The target is an FeS cluster biogenesis domain-containing protein from Priestia koreensis.

Target sequence: MMKVTERAANYVQALHQELGEEGFLRIRIKSECCNQYQYSFSLALSPQDGDVTEEISGITVLVNQADWRYMKDIKVDVVDGEFIVHNPHPLLSL

Starting nanobody, numbered sequentially: QVQLQESGGGLVQAGGSLRLSCAASGRVHGIILMGWFRQAPGKEREFVAAINRGGAYTKYVDSVKGRFTISRDNSKNTVYLEMNSLKPEDTAVYYCGAAKDLSLNWLRAEDFEYWGQGTQVTVSS

All structures and binding changes are computed predictions, not measurements.

The first mutant combines A56F in CDR2, where alanine grazes target Glu18 and Leu19, with L102S in CDR3, where leucine contacts target Leu19 and shares a backbone hydrogen bond with Leu43. Per the model, binding drops sharply, so the starting nanobody remains the working design. No reliable complex emerges; crowding at 56 or lost hydrophobic contact at 102 could be responsible.

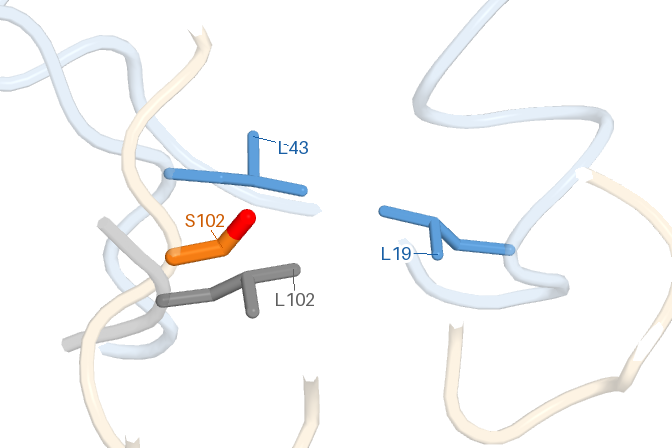
L102S near target Leu19 and Leu43, with the old side chain gray, the new one orange and target residues blue. The close-ups each come from a single predicted structure, whose polar contacts are dashed; the text goes by what most predictions agree on, which may be fewer bonds.

G30Q and I31Y alter CDR1 residues that brush target Leu45. Alongside them, D101W replaces salt bridges to target Arg26 and Arg28, and L104F replaces a leucine nestled among target Leu15, Phe41, Ser42, Leu43 and Phe83. There is reason to expect much weaker binding, and the mutant is discarded. Its placement is uncertain, but lost charge pairing and added bulk are plausible causes.

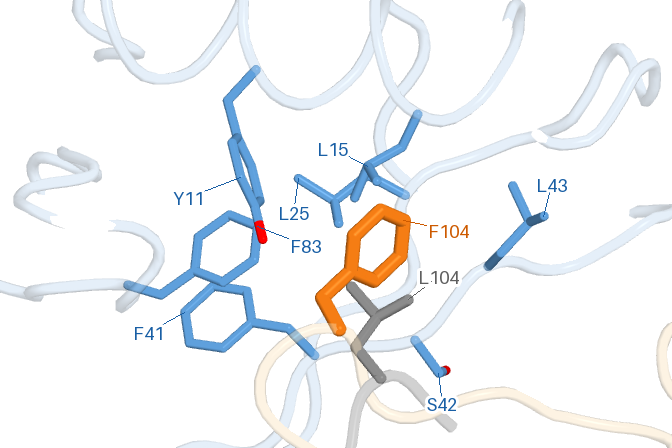
L104F among target Leu15, Phe41, Leu43 and Phe83.

A56G removes the methyl group beside target Glu18 and Leu19, while N105T changes a CDR3 residue without stable contact. Here predicted binding improves, and both replacements enter the working design. Binder Gly56 gains a backbone hydrogen bond with target Leu19, and Thr105 grazes target Phe41. Glycine may let the loop approach more closely, although neither replacement is tested alone.

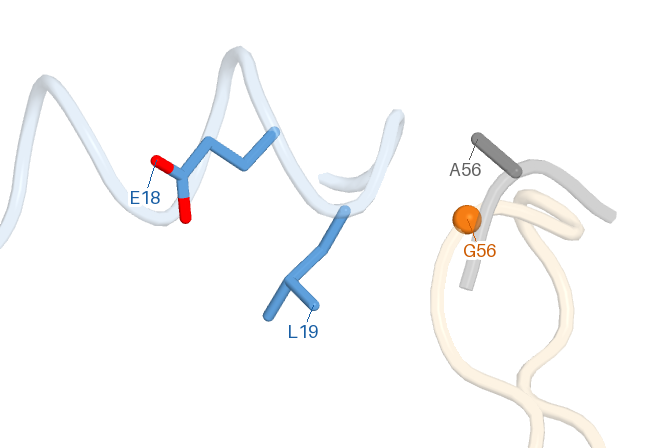
A56G beside target Glu18 and Leu19.

R53K changes a CDR2 arginine now resting against target Leu45, and S103N a CDR3 serine skimming target Phe41 and Ser42. The modeled complex suggests tighter binding, so both are kept. Binder Lys53 only brushes target Glu21 and Leu45, and Asn103 remains peripheral. The contacts do not explain the gain.

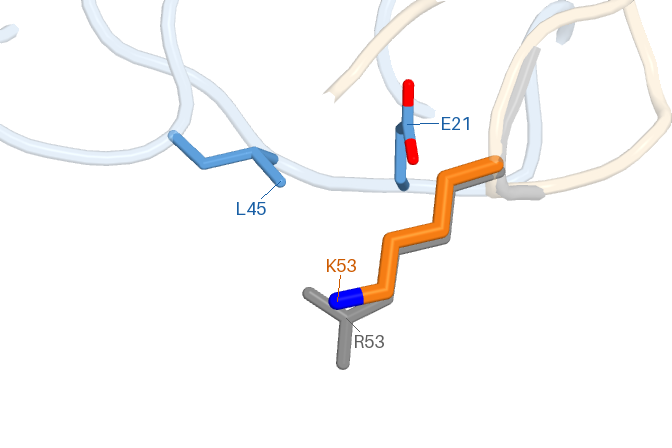
R53K near target Glu21 and Leu45.

G30S and G56S replace two glycines, one grazing target Leu45 and the other bonded to the backbone of target Leu19. Predicted binding strength is lower than for the working design, which stands. Binder Ser30 changes little, while Ser56 hydrogen-bonds to the target backbone at Glu18 and Leu19. These bonds may not compensate for losing glycine's conformational freedom.

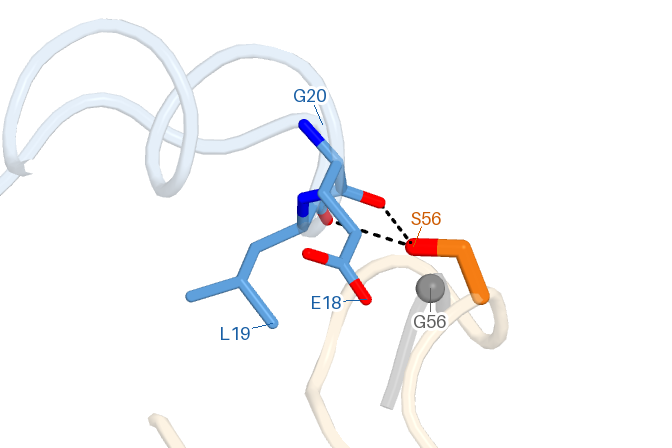
G56S beside target Glu18, Leu19 and Gly20.

G30S returns with G54A, N103K and T105I. Binder Gly54 hydrogen-bonds through its backbone to target Glu21, while Gly30 lightly contacts target Leu45, and Asn103 and Thr105 skim the target strand around Phe41. The model moves binding far downward, and none is retained. Binder Ala54 leans on target Gly20 and Glu21 without the hydrogen bond, Ile105 loses contact, and Ser30 and Lys103 stay marginal. No single cause can be isolated.

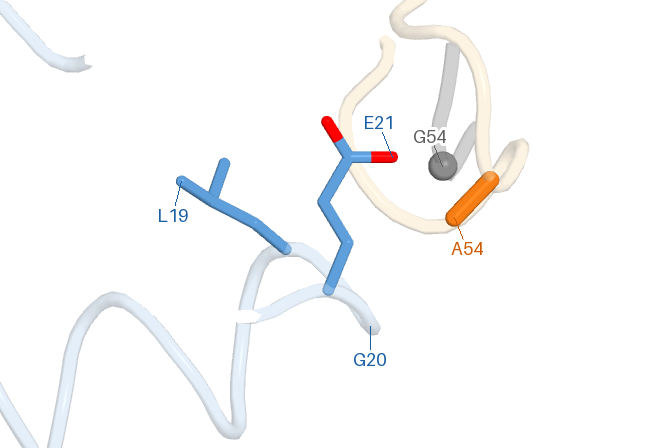
G54A near target Leu19, Gly20 and Glu21.

I32L alters a CDR1 residue lying against target Glu21, Leu43 and Leu45, and G54R replaces the glycine bonded to target Glu21. Binding is expected to be about the same, leaving the working design unchanged. Binder Leu32 keeps the same partners and Arg54 bonds to the backbone of target Gly20, but binder Asn52 and Gly56 lose their bonds to target Leu19. Gains and losses may cancel.

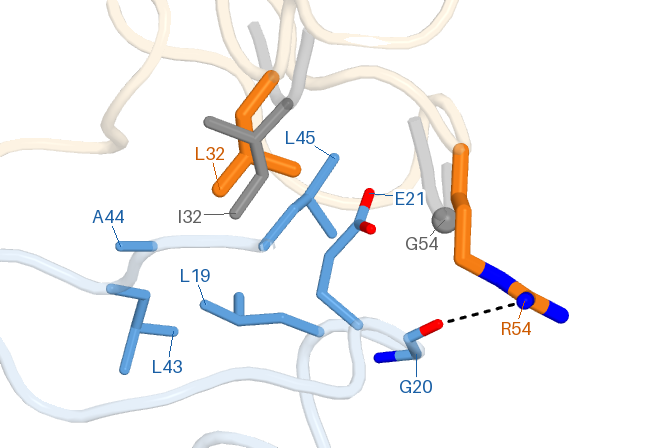
I32L and G54R near target Gly20, Glu21, Leu43 and Leu45.

I31M replaces a light contact with target Leu45, and L102T shortens the leucine against target Leu19. For this pair, predicted binding gets much worse, and both are dropped. Binder Met31 makes no lasting contact; Thr102 retains the backbone bond with target Leu43 but loses Leu19. A small polar residue probably covers this hydrophobic surface poorly.

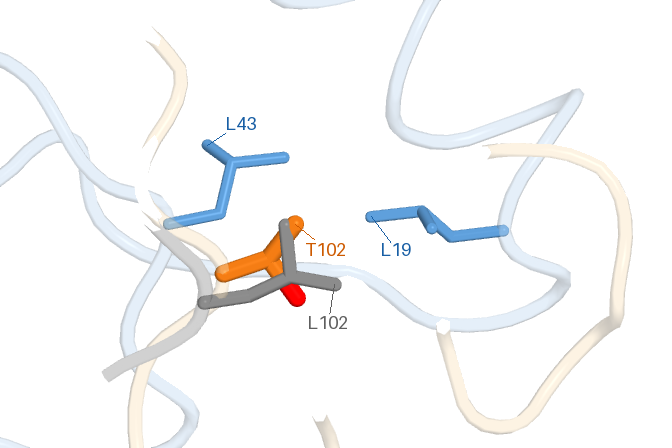
L102T near target Leu19 and Leu43.

The next mutant joins G54R with D101E, N103I and R108E. Beforehand, binder Gly54 bonds to target Glu21, Asp101 pairs with target Arg26 and Arg28, Asn103 skims target residues 40 to 42, and Arg108 has no stable partner. The modeled complex points to tighter binding, and all four are carried forward. Binder Glu101 keeps the salt bridges and hydrogen-bonds to target Ser42, while Glu108 pairs with target Lys30. Binder Arg54 again reaches target Gly20, and Ile103 stays peripheral. Better charge complementarity is a likely contributor.

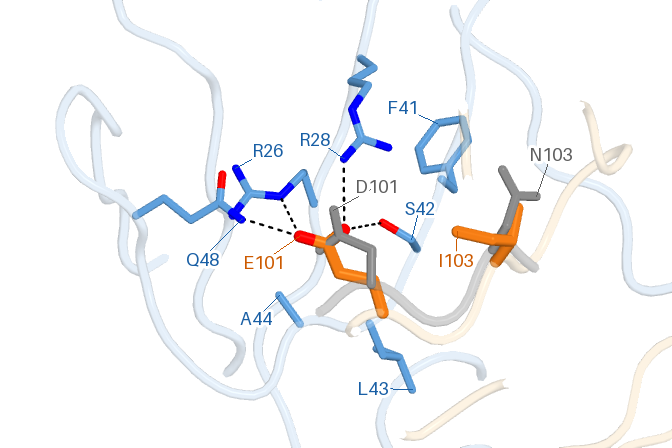
D101E and N103I near target Arg26, Arg28, Phe41 and Ser42.

Y57H, E101L, L102I and W106Y follow. Binder Tyr57 rests on target Leu19, Glu101 pairs with the target arginines, Leu102 contacts target Leu19, Glu21 and Leu43, and Trp106 lies against target Lys30, Gln38 and Tyr39. Modeled binding strength is far below that of the working design, which is retained. No dependable complex forms; removing the acid at 101 is one plausible cause.

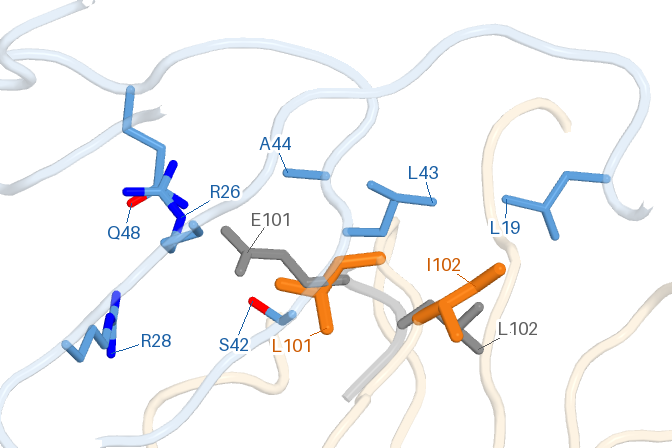
E101L and L102I near target Leu19, Arg26, Arg28 and Leu43.

I32L reappears with N52G. Binder Ile32 now contacts target Leu45, and Asn52 in CDR2 hydrogen-bonds to the backbone of target Leu19. According to the model, binding moves upward, and both join the working design. Binder Leu32 spans target Leu19 and Leu45, Gly52 grazes target Glu18, and the backbone of binder Tyr57 bonds to that glutamate. Removing the asparagine side chain may let CDR2 resettle around Glu18.

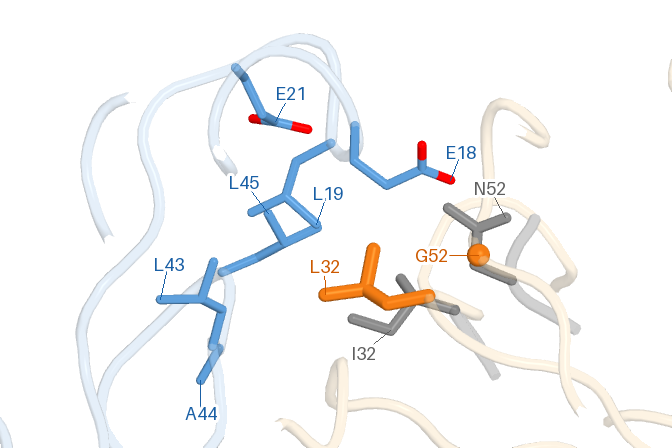
I32L and N52G near target Glu18, Leu19 and Leu45.

Y57H changes the tyrosine now against target Glu18, and L104Y enlarges the leucine in the target's Leu15, Phe41 and Phe83 pocket. Weaker binding is expected, and neither is kept. Binder Tyr104 additionally reaches target Leu25, but His57 loses contact and the salt bridge from binder Glu108 to target Lys30 disappears. These losses, or a hydroxyl in a nonpolar pocket, may outweigh the extra contact.

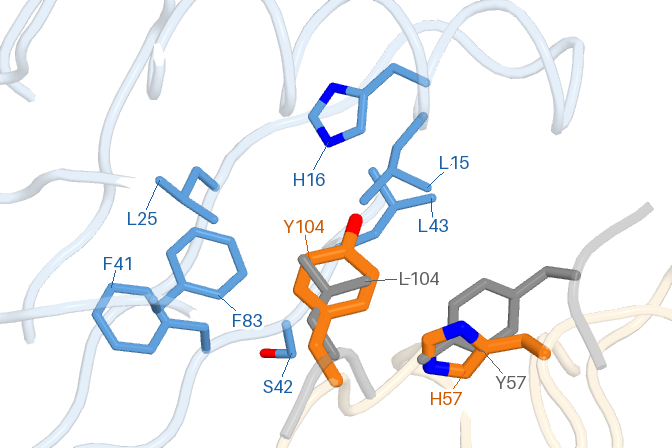
L104Y and Y57H, with target Leu15, Leu25, Phe41 and Phe83.

Y57R, E101D, L104F and D111N alter, respectively, the contact with target Glu18, the pairing with target Arg26 and Arg28, the pocket leucine, and a CDR3 salt bridge to target Lys30. With these, predicted binding worsens greatly, and the mutant is set aside. Binder Arg57 pairs with target Glu18, Asp101 keeps its salt bridges and Phe104 its neighbors, but Asn111 loses target Lys30. That lost charge or a strained pocket may contribute, though the contacts hardly explain so large a drop.

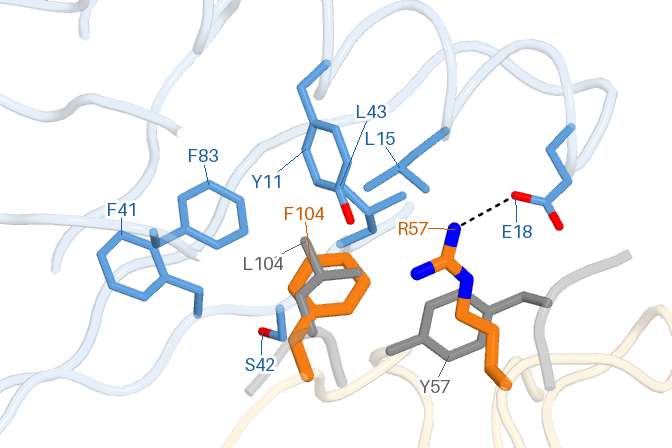
L104F and Y57R near target Leu15, Glu18, Phe41 and Phe83.

E101I removes the acid facing the target arginines, and L102F enlarges the leucine against target Leu19 and Leu43. The modeled complex suggests much looser binding, so the working design stands. Binder Ile101 only grazes target Ser42, while Phe102 extends to target Leu15 and Glu18. The added aromatic contact apparently cannot offset the missing salt bridges, and may itself crowd the site.

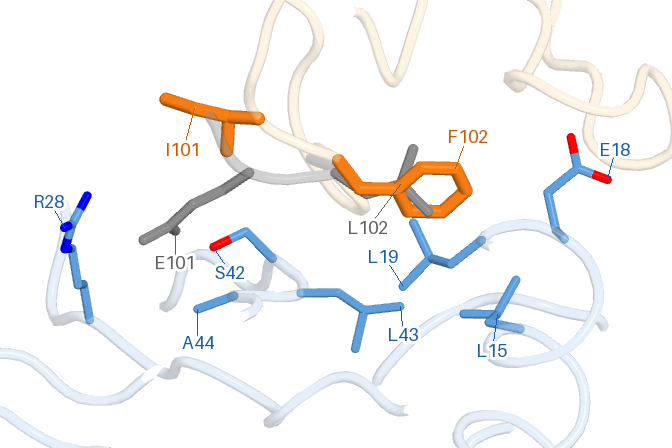
L102F and E101I near target Leu19, Arg28, Ser42 and Leu43.

K53R changes a lysine whose backbone bonds to target Glu18, and D111Q neutralizes an aspartate paired with target Lys30. Predicted binding strength is about level with the working design, and neither is adopted. Binder Arg53 adds a salt bridge to target Glu21 and a bond to the Leu19 backbone, while Gln111 loses contact. The changes may balance, which also suggests that the acid at 111 is not indispensable.

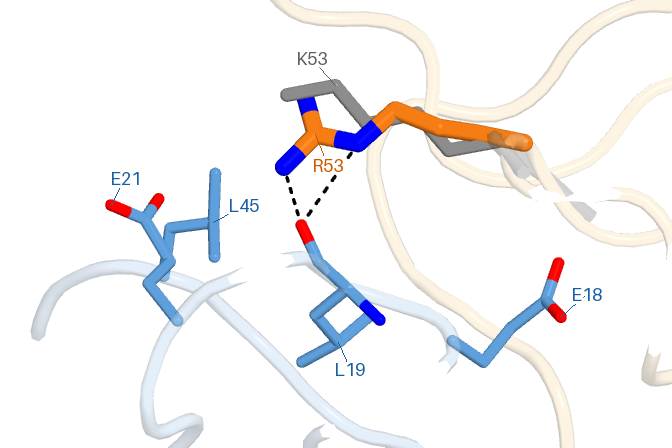
K53R near target Glu18, Leu19 and Glu21.

G52P stiffens the position grazing target Glu18, and L104V shortens the pocket leucine. Per the model, binding declines, and both are rejected. Binder Pro52 loses contact, and Tyr57 no longer bonds to target Glu18. Binder Val104 keeps target Phe41 and Phe83 but loses Leu15, Ser42 and Leu43. An underfilled pocket and a constrained CDR2 are both plausible causes.

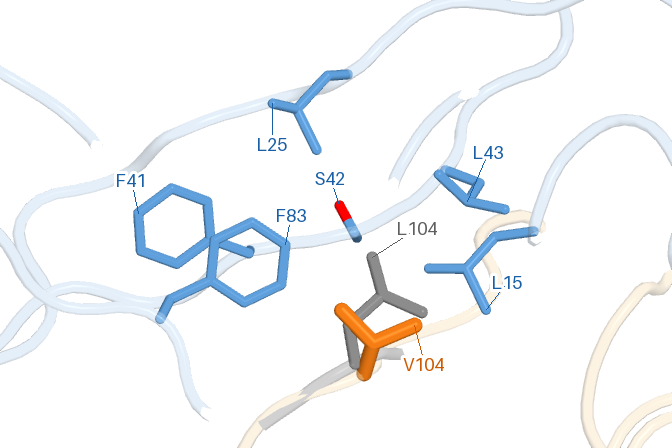
L104V among target Leu15, Phe41, Leu43 and Phe83.

The best design carries I32L, N52G, R53K, G54R, A56G, D101E, S103I, N105T and R108E. It has a confidently modeled interface and is predicted to bind far better than the starting nanobody.

Final sequence: QVQLQESGGGLVQAGGSLRLSCAASGRVHGILLMGWFRQAPGKEREFVAAIGKRGGYTKYVDSVKGRFTISRDNSKNTVYLEMNSLKPEDTAVYYCGAAKELILTWLEAEDFEYWGQGTQVTVSS

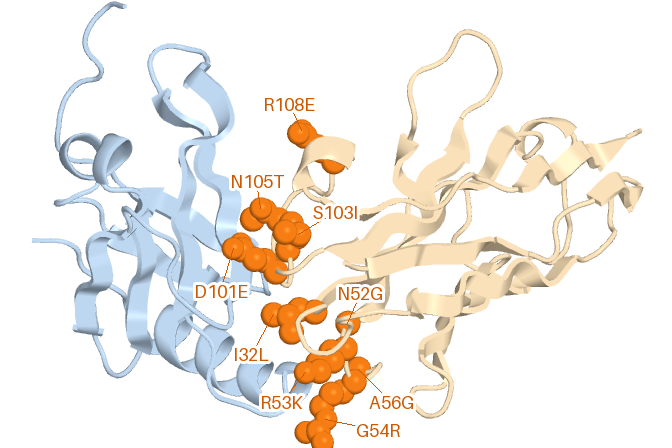
The final complex, with the target pale blue, the binder pale orange and side chains differing from the start as orange spheres.

The predictions favor a CDR3 that runs along target Phe41 to Leu43, held by backbone hydrogen bonds from binder residues 102 and 104. Leucine suits both positions, covering target Leu19 and Leu43 from 102 and filling the Leu15, Phe41 and Phe83 pocket from 104. Every mutant altering either scores worse, though always alongside other replacements. Acids are favored at binder 101, facing target Arg26 and Arg28, and at 108, facing target Lys30, with support from Asp111. Binder Thr105 adds a hydrogen bond to the target Phe41 backbone.

Elsewhere, the model favors binder Leu32 against target Leu19 and Leu45, and a flexible CDR2 with glycines at 52 and 56, whose backbone from 53 to 57 bonds to target Glu18. It disfavors mutants that put a nonpolar residue at 101, change the size or shape of either CDR3 leucine, or replace those glycines or Tyr57.